# Substitutions in a nanobody against a DUF2493 domain

The starting design was a 117-residue nanobody (VHH), modelled with its CDR2 lying along a strand of the target, a DUF2493 domain-containing protein from Eubacteriales. All structures and changes in binding described here were computed, and none was measured.

Target: MRVAVIGSRDICGLTPDFIIPYLPKNTTQLISGGAKGVDFLAQKVAEARSLPLLCLRPNYNRYGRRAPILRNYEICRHAELVLAFWNMNSPGTRSAILYCIRHGIPVRVIPVEK

Starting nanobody: QVQLQESGGGLVQAGGSLRLSCKASGILSSINLVTWYRQAPGKERELVALIYKTGVEGTVDSVKGRFTISRDNVQNTVYLEMNNLKPEDTAVYYCNAKDYSRGAEYWGQGTQVTVSS

Predicted complex (target, then binder):
Amino acid sequence: MRVAVIGSRDICGLTPDFIIPYLPKNTTQLISGGAKGVDFLAQKVAEARSLPLLCLRPNYNRYGRRAPILRNYEICRHAELVLAFWNMNSPGTRSAILYCIRHGIPVRVIPVEK
Amino acid sequence: QVQLQESGGGLVQAGGSLRLSCKASGILSSINLVTWYRQAPGKERELVALIYKTGVEGTVDSVKGRFTISRDNVQNTVYLEMNNLKPEDTAVYYCNAKDYSRGAEYWGQGTQVTVSS
């Protein structure tokens, strides 16, 4: 199963050990945006589970300020499950969650502390 | 229908570079996703890099910073630039294309990359 890990950049106290229990046992690939915060933790989770990590990057040259949003949509479309670790404020994470809901992409929203 | 032709493989020493090409016979701009896979002998095929119609691109962590994927819709070609090659990069590299509107998937024939130590 391809599993995406997305979330807010400024999450305090979140660890790979917190994320790992949410991963299905049949996970074959992790997907992330490769930025700081939750995306950095995705790298540690992939190492701990010996999973390949696919990082999708924004195309700022083509899309400017919209690049992270559009990249998040492609993360969601590539995934079979999206795990969203959301501080309840991040607009980038909010838009990805809404995109999953609108397009019938399985998403699990995990609220986390700022 | 779309036919894919890979080229640019070969023998190279460790630390060297190669550029793979995946040329599409149809209009590449209608293809939603192009993915490079590789398969070493006795191993499962693994994803290496991908590029979406939107220009969003991704690589697996094992090739991060060494491989770059790009797309030229005028020439209907996707490139994989491979730098700082290692013996563990030795594999047959395959190009895959997905057309979401047609639900179609196409594969190239593969090109051999061999990295000697």

Residues are numbered sequentially along each chain, without an antibody numbering scheme.

Binder E57, T59 and D61 paired backbone to backbone with target R57, C55 and L53, respectively. Binder L50, Y52 and V56 covered a patch running from target L54 and L56 to the helix carrying R71, E74 and H78. The CDR2 turn, K53 to G55, hydrogen-bonded to target N59, R62 and Y63, while Y100 in CDR3 rested against target R77.

Each variant was made from the best design so far, called the parent, and compared with it.

## Variant 1: L50M/Y52E/T54Q

All three substitutions were in CDR2. L50 had touched target L54 and L56, Y52 had lain against L56 and E74 while hydrogen-bonding to H78, and T54 had contacted Y63 and E74.

Predicted affinity was far lower, and no reliable pose emerged. Replacing a ring with a carboxylate beside target E74 was a plausible cause, though the three changes could not be separated.

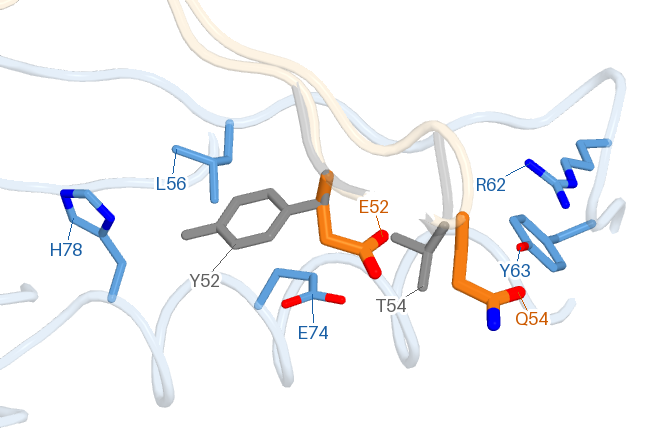
T54Q and Y52E laid onto the parent's pose near target L56, R62, Y63, E74 and H78, with old side chains gray, new ones orange and target residues blue. These views use one predicted model apiece and draw its polar contacts as dashes; the text follows the consensus of the predictions, so the two can differ.

## Variant 2: E57R

Binder E57, in CDR2, had paired through its backbone with target R57.

The variant was predicted to bind far more weakly and could not be placed with confidence. Arginine can make the same backbone bonds, so the likelier problem was putting a positive charge opposite the target's own arginine.

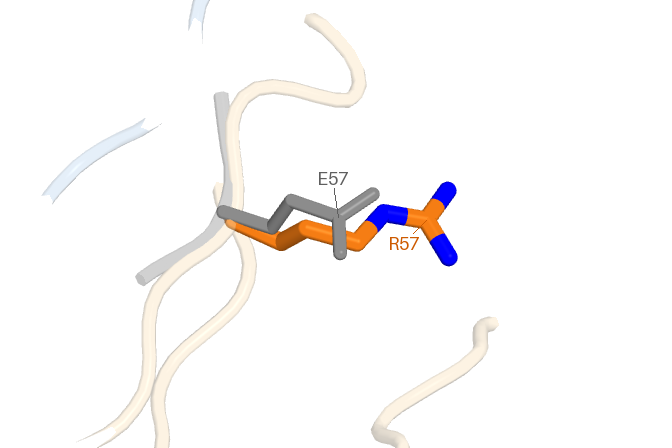
E57R, with no target residue close enough to be drawn.

## Variant 3: T59V

T59, further along CDR2, had made a backbone hydrogen bond with target C55. Valine has nearly the same shape, with a methyl in place of the hydroxyl.

This substitution was computed to be very unfavorable, leaving no dependable pose. The backbone contact did not explain that, although the hydroxyl may have helped hold the local conformation.

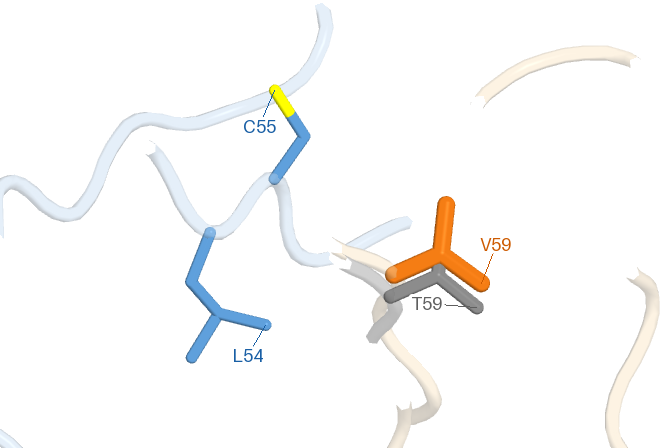
T59V beside target L54 and C55.

## Variant 4: Y52R

Here Y52 was changed alone. Its ring had covered target L56 and E74, with a hydrogen bond to H78.

The variant badly underperformed in silico, and its position on the target was uncertain. Arginine might have paired with E74, but a flexible, charged chain was probably a poor replacement for a flat ring over L56.

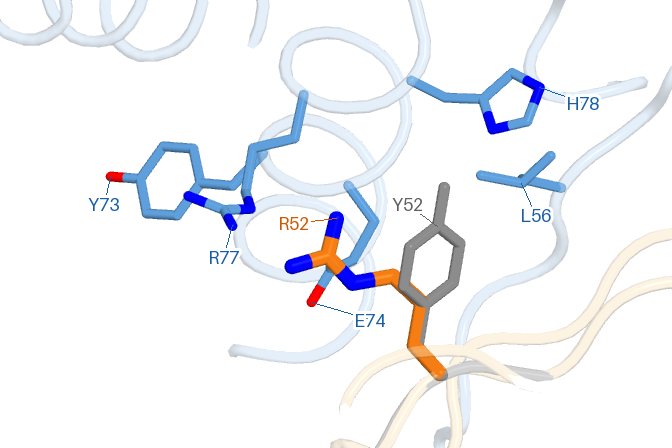
Y52R laid onto the parent's pose, with target L56, Y73, E74, R77 and H78.

## Variant 5: Y52F/T54N/Y100K

Y52 had contacted target L56, E74 and H78. T54 had leaned on Y63 and hydrogen-bonded to both Y63 and E74, and Y100 had touched R77.

Predicted affinity was higher, and this became the parent. F52 lay against L56, E74 and H78, giving up the hydrogen bond. N54 kept the threonine's interactions, added a backbone bond to target R62 and pressed against E74. K100 sat near the like-charged R77, and binder L50 lost touch with target L56.

The retained ring and better-anchored turn may have outweighed that charge pairing, but no single substitution could be credited.

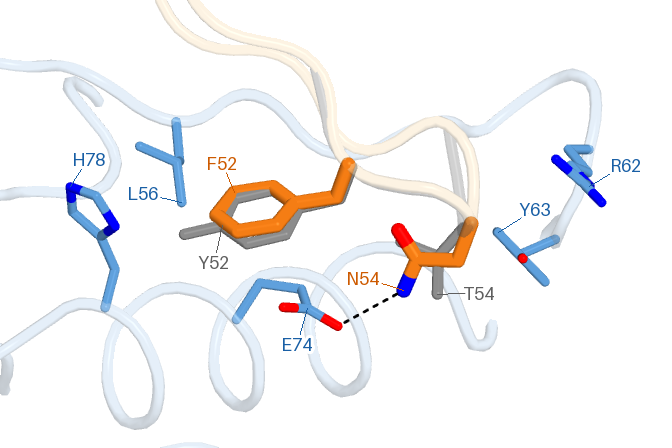
T54N and Y52F among target L56, R62, Y63, E74 and H78.

## Variant 6: K100F

This substitution put a ring back in CDR3, where K100 had been close to target R77.

The variant was predicted to bind more weakly. It adopted a different pose, with F100 against target R94 and L98, outside the original site. Removing a possible repulsion had not helped, perhaps because the exposed ring favored a competing placement.

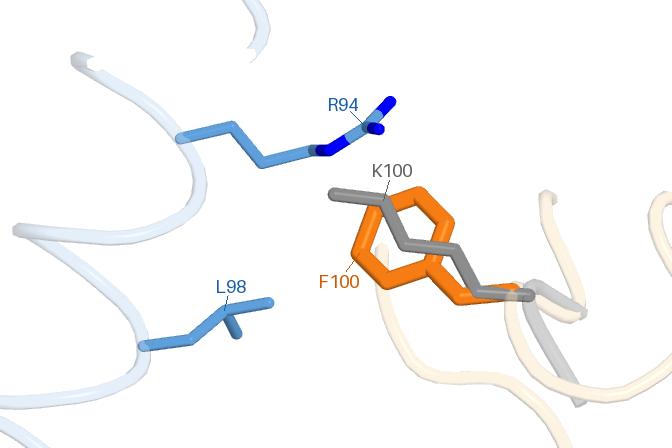
K100F with target R94 and L98, the parent laid onto the new pose.

## Variant 7: S101A

S101, in CDR3, had made no persistent contact with the target.

Predicted affinity was essentially unchanged, and the parent was kept. Alanine made no lasting contact either, suggesting that the hydroxyl contributed little.

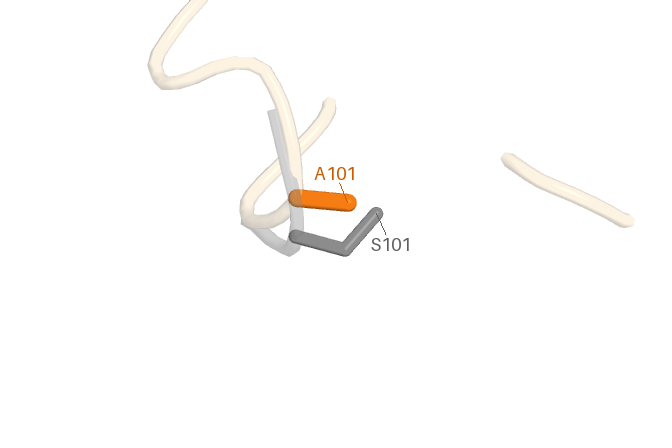
S101A, with no target residue near enough to show.

## Variant 8: L50K

In the current parent, L50 at the start of CDR2 had rested against target L54 and H78.

The lysine variant outperformed it in silico and was carried forward. K50 touched the same residues. In the framework, binder L47 gained contact with target L54 and binder D61 with target L53, while binder N54 stopped pressing against E74.

Lysine's methylene chain could plausibly do the leucine's packing while leaving its charge solvated. No salt bridge appeared, so the benefit may have come from the framework settling closer to the target strand.

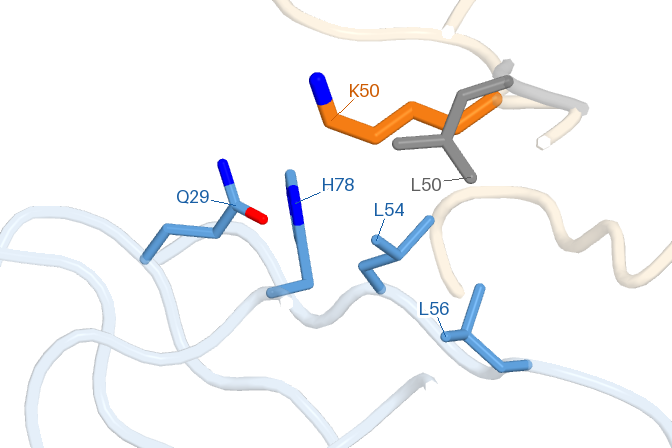
L50K with target Q29, L54, L56 and H78.

## Variant 9: K100F

Phenylalanine was tried again on the new parent, in which K100 had no sustained target contact.

It was computed to be strongly unfavorable, and no convincing pose was found. Lost contacts could not account for this. An exposed ring might have altered CDR3 or encouraged other ways of docking.

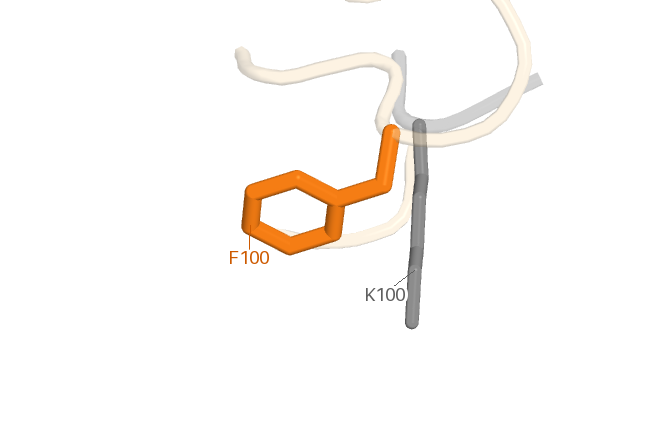
K100F laid onto the parent's pose, with no target residue in drawing range.

## Variant 10: N54S

N54, in the CDR2 turn, had hydrogen-bonded to target E74 and made backbone bonds with R62 and Y63.

The serine variant was predicted to bind more tightly and became the parent. S54 kept all of those interactions, so the contacts alone did not explain the gain. Threonine, asparagine and serine could each reach E74, and the smallest may simply have fitted the turn with the least strain.

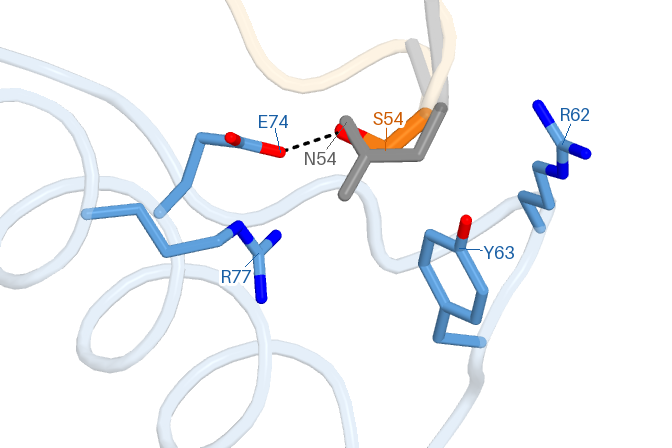
N54S near target R62, Y63, E74 and R77.

## Variant 11: F52I/S54N/E57N

F52 had covered target L56, E74 and H78, and S54 had bonded to R62, Y63 and E74. Binder E57 by now had a salt bridge to target R57 alongside its backbone pairing.

Predicted affinity fell sharply. The nanobody moved to another pose, where none of the three new residues held a stable contact. Asparagine at 54 had been compatible with the original pose, so losing the ring, the acidic partner for R57, or both seemed the likelier cause.

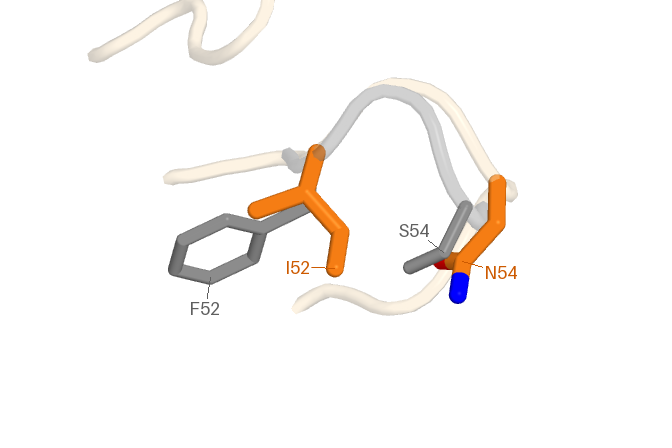
S54N and F52I, with the parent laid onto the new pose and no target residue close enough to be drawn.

## Variant 12: V56S

V56, in CDR2, had nestled against target L56, R71 and E74.

With serine there, the design was predicted to bind much more weakly and had no well-defined pose. Valine presumably filled the space between the leucine and the aliphatic stems of the charged residues, which a smaller, polar side chain could not do.

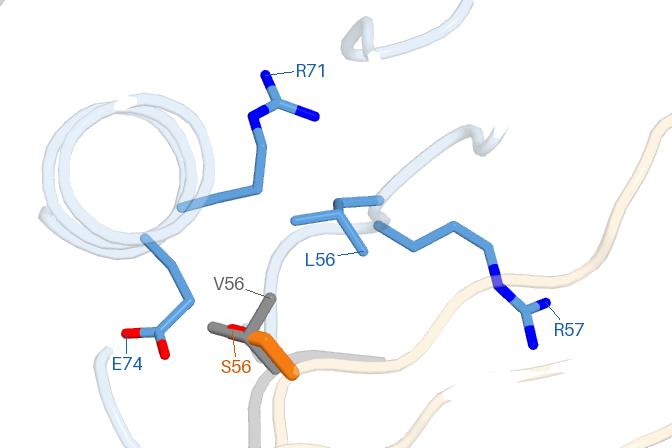
V56S with target L56, R57, R71 and E74.

## Variant 13: F52I

This time isoleucine was introduced alone, replacing the ring that had spanned target L56, E74 and H78.

The variant underperformed by a wide margin in silico, with no trustworthy pose. Hydrophobicity alone was apparently insufficient, since a branched side chain lacks the reach and flat face shared by tyrosine and phenylalanine.

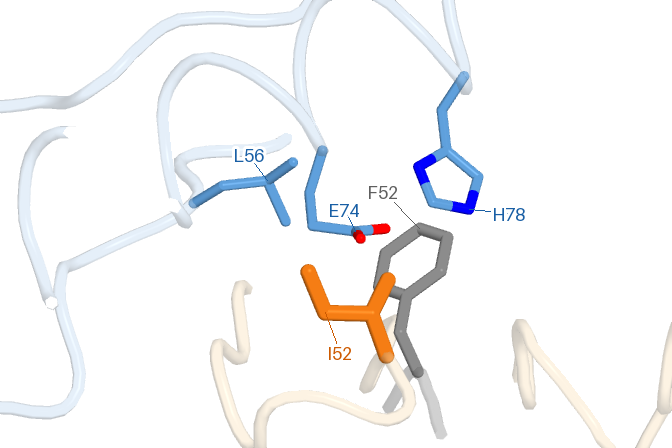
F52I beside target L56, E74 and H78.

## Variant 14: K100F

The CDR3 substitution was now made on the parent carrying S54. K100 still had no regular partner on the target.

Predicted affinity was far lower, and the pose was unresolved. Phenylalanine had thus fared worse than lysine in each background, for reasons the parent's contacts did not reveal. The starting design had docked with tyrosine here, so the result could not be extended to all aromatics.

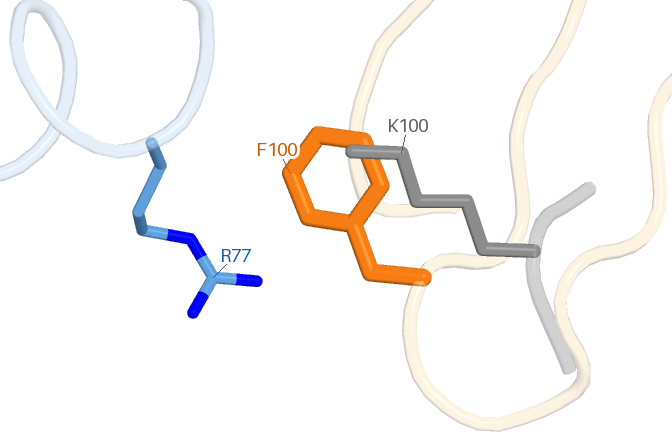
K100F near target R77.

## Variant 15: K98R

K98, in CDR3, had not engaged the target consistently.

The substitution was computed to be about neutral and was not kept. R98 also stayed free of the target, as might be expected for an exchange that preserved charge away from the interface.

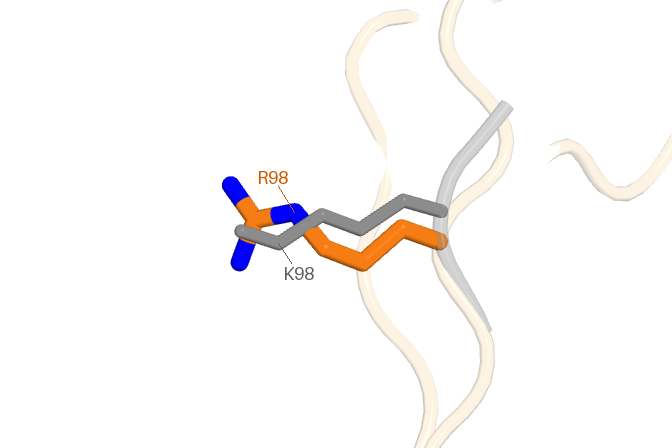
K98R, with no target residue close enough to appear.

## Variant 16: L33A

L33, in CDR1, had only grazed target H78.

Predicted affinity was lower with alanine. That light contact vanished, and the binder's own R71 came near target R62, bringing like charges together. The leucine may have supported the neighboring CDR2 or helped set the angle of approach.

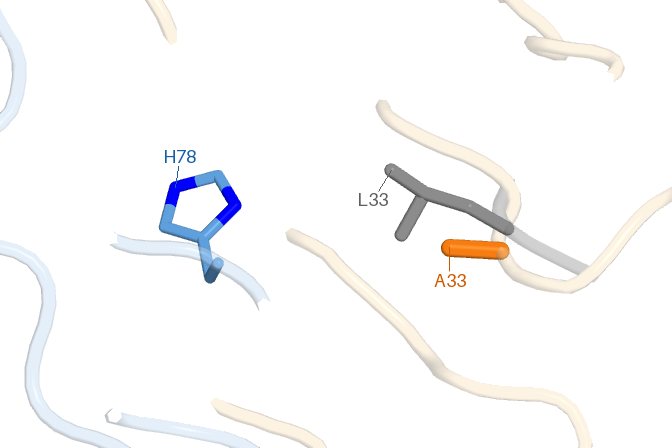
L33A beside target H78.

## Variant 17: S101A

Alanine was retested at CDR3 position 101, where serine still had no enduring contact.

The variant performed about as well as the parent in silico, so serine stayed. A101 did not engage the target, again suggesting that either small residue would serve.

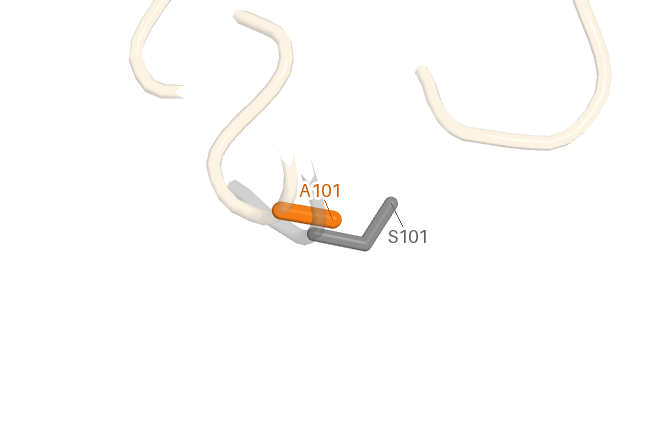
S101A, with no target residue within drawing distance.

## Variant 18: F52D

Aspartate replaced the CDR2 ring that had lain across target L56, E74 and H78.

The design was predicted to bind far more weakly. It docked differently, and D52 found no stable partner. In the parent's pose, a short carboxylate would probably have left L56 uncovered and been repelled by E74.

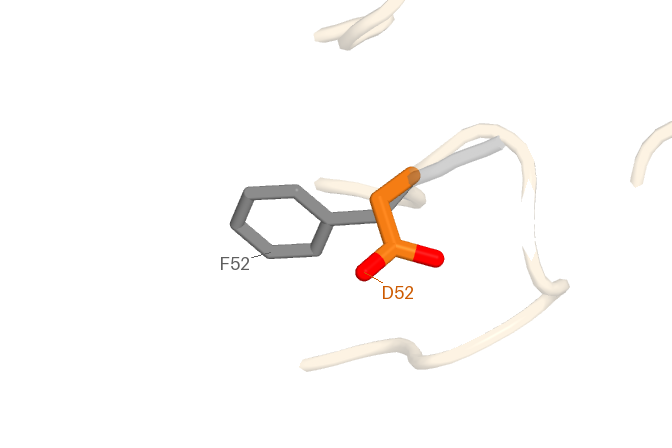
F52D, with the parent laid onto the new pose and no target residue near enough to be drawn.

## Variant 19: N32D/V56S/K98R

N32 in CDR1 and K98 in CDR3 had lacked lasting contacts, whereas V56 had sat against target L56, R71 and E74.

The combination was computed to be highly unfavorable, and no pose could be assigned confidently. V56S alone had done similar damage and K98R alone had been neutral, so losing the valine was probably enough. The effect of N32D remained unknown.

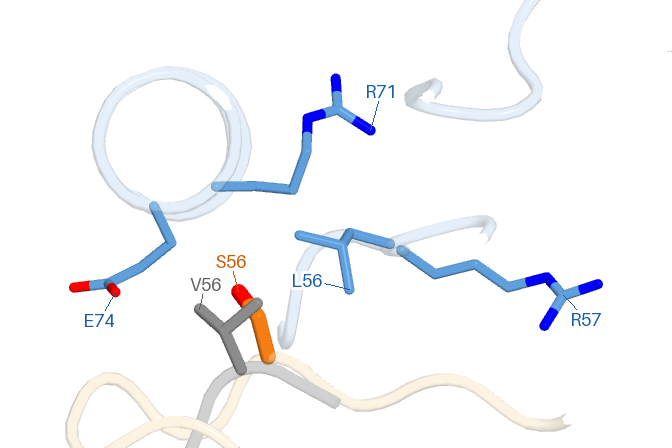
V56S among target L56, R57, R71 and E74.

## The final design and what the target wants

The best design was variant 10, carrying L50K/Y52F/T54S/Y100K relative to the start. Its predicted affinity was far higher than the starting design's, and its interface was modelled with confidence.

Final nanobody: QVQLQESGGGLVQAGGSLRLSCKASGILSSINLVTWYRQAPGKERELVAKIFKSGVEGTVDSVKGRFTISRDNVQNTVYLEMNNLKPEDTAVYYCNAKDKSRGAEYWGQGTQVTVSS

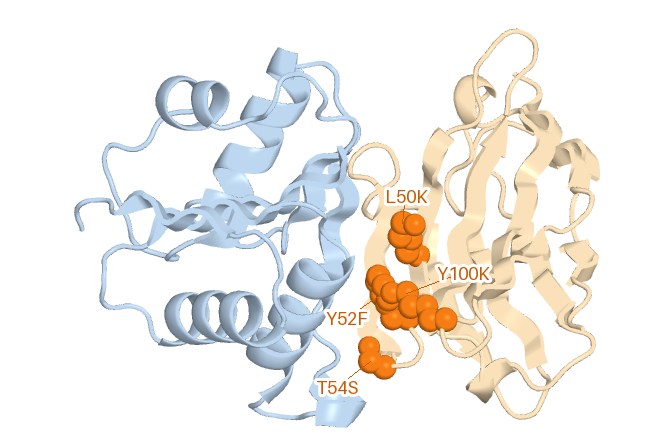
The final complex, with the target pale blue, the binder pale orange and side chains that differ from the start as orange spheres.

The predictions favored an interface carried by CDR2 and the adjoining framework. Binder E57, T59 and D61 paired with the backbone of target R57, C55 and L53. Side chains mattered here too, with glutamate preferred at 57, opposite the target's arginine, and threonine preferred over valine at 59. Binder L47 added contact with target Q29 and L54, and D61 with Q43.

Over target L56 and the neighboring helix, the models favored an aromatic ring at binder position 52 and the nonpolar bulk of valine at 56. Lysine was preferred to leucine at 50, against target L54 and H78, and leucine to alanine at 33. In the turn, a small hydrogen-bonding residue suited 54, with serine predicted to beat asparagine beside target E74.

The changes to avoid, by these predictions, were charged or branched aliphatic residues at 52, serine at 56, arginine at 57 and phenylalanine at 100. Conservative substitutions at 98 and 101, away from the target, made little computed difference.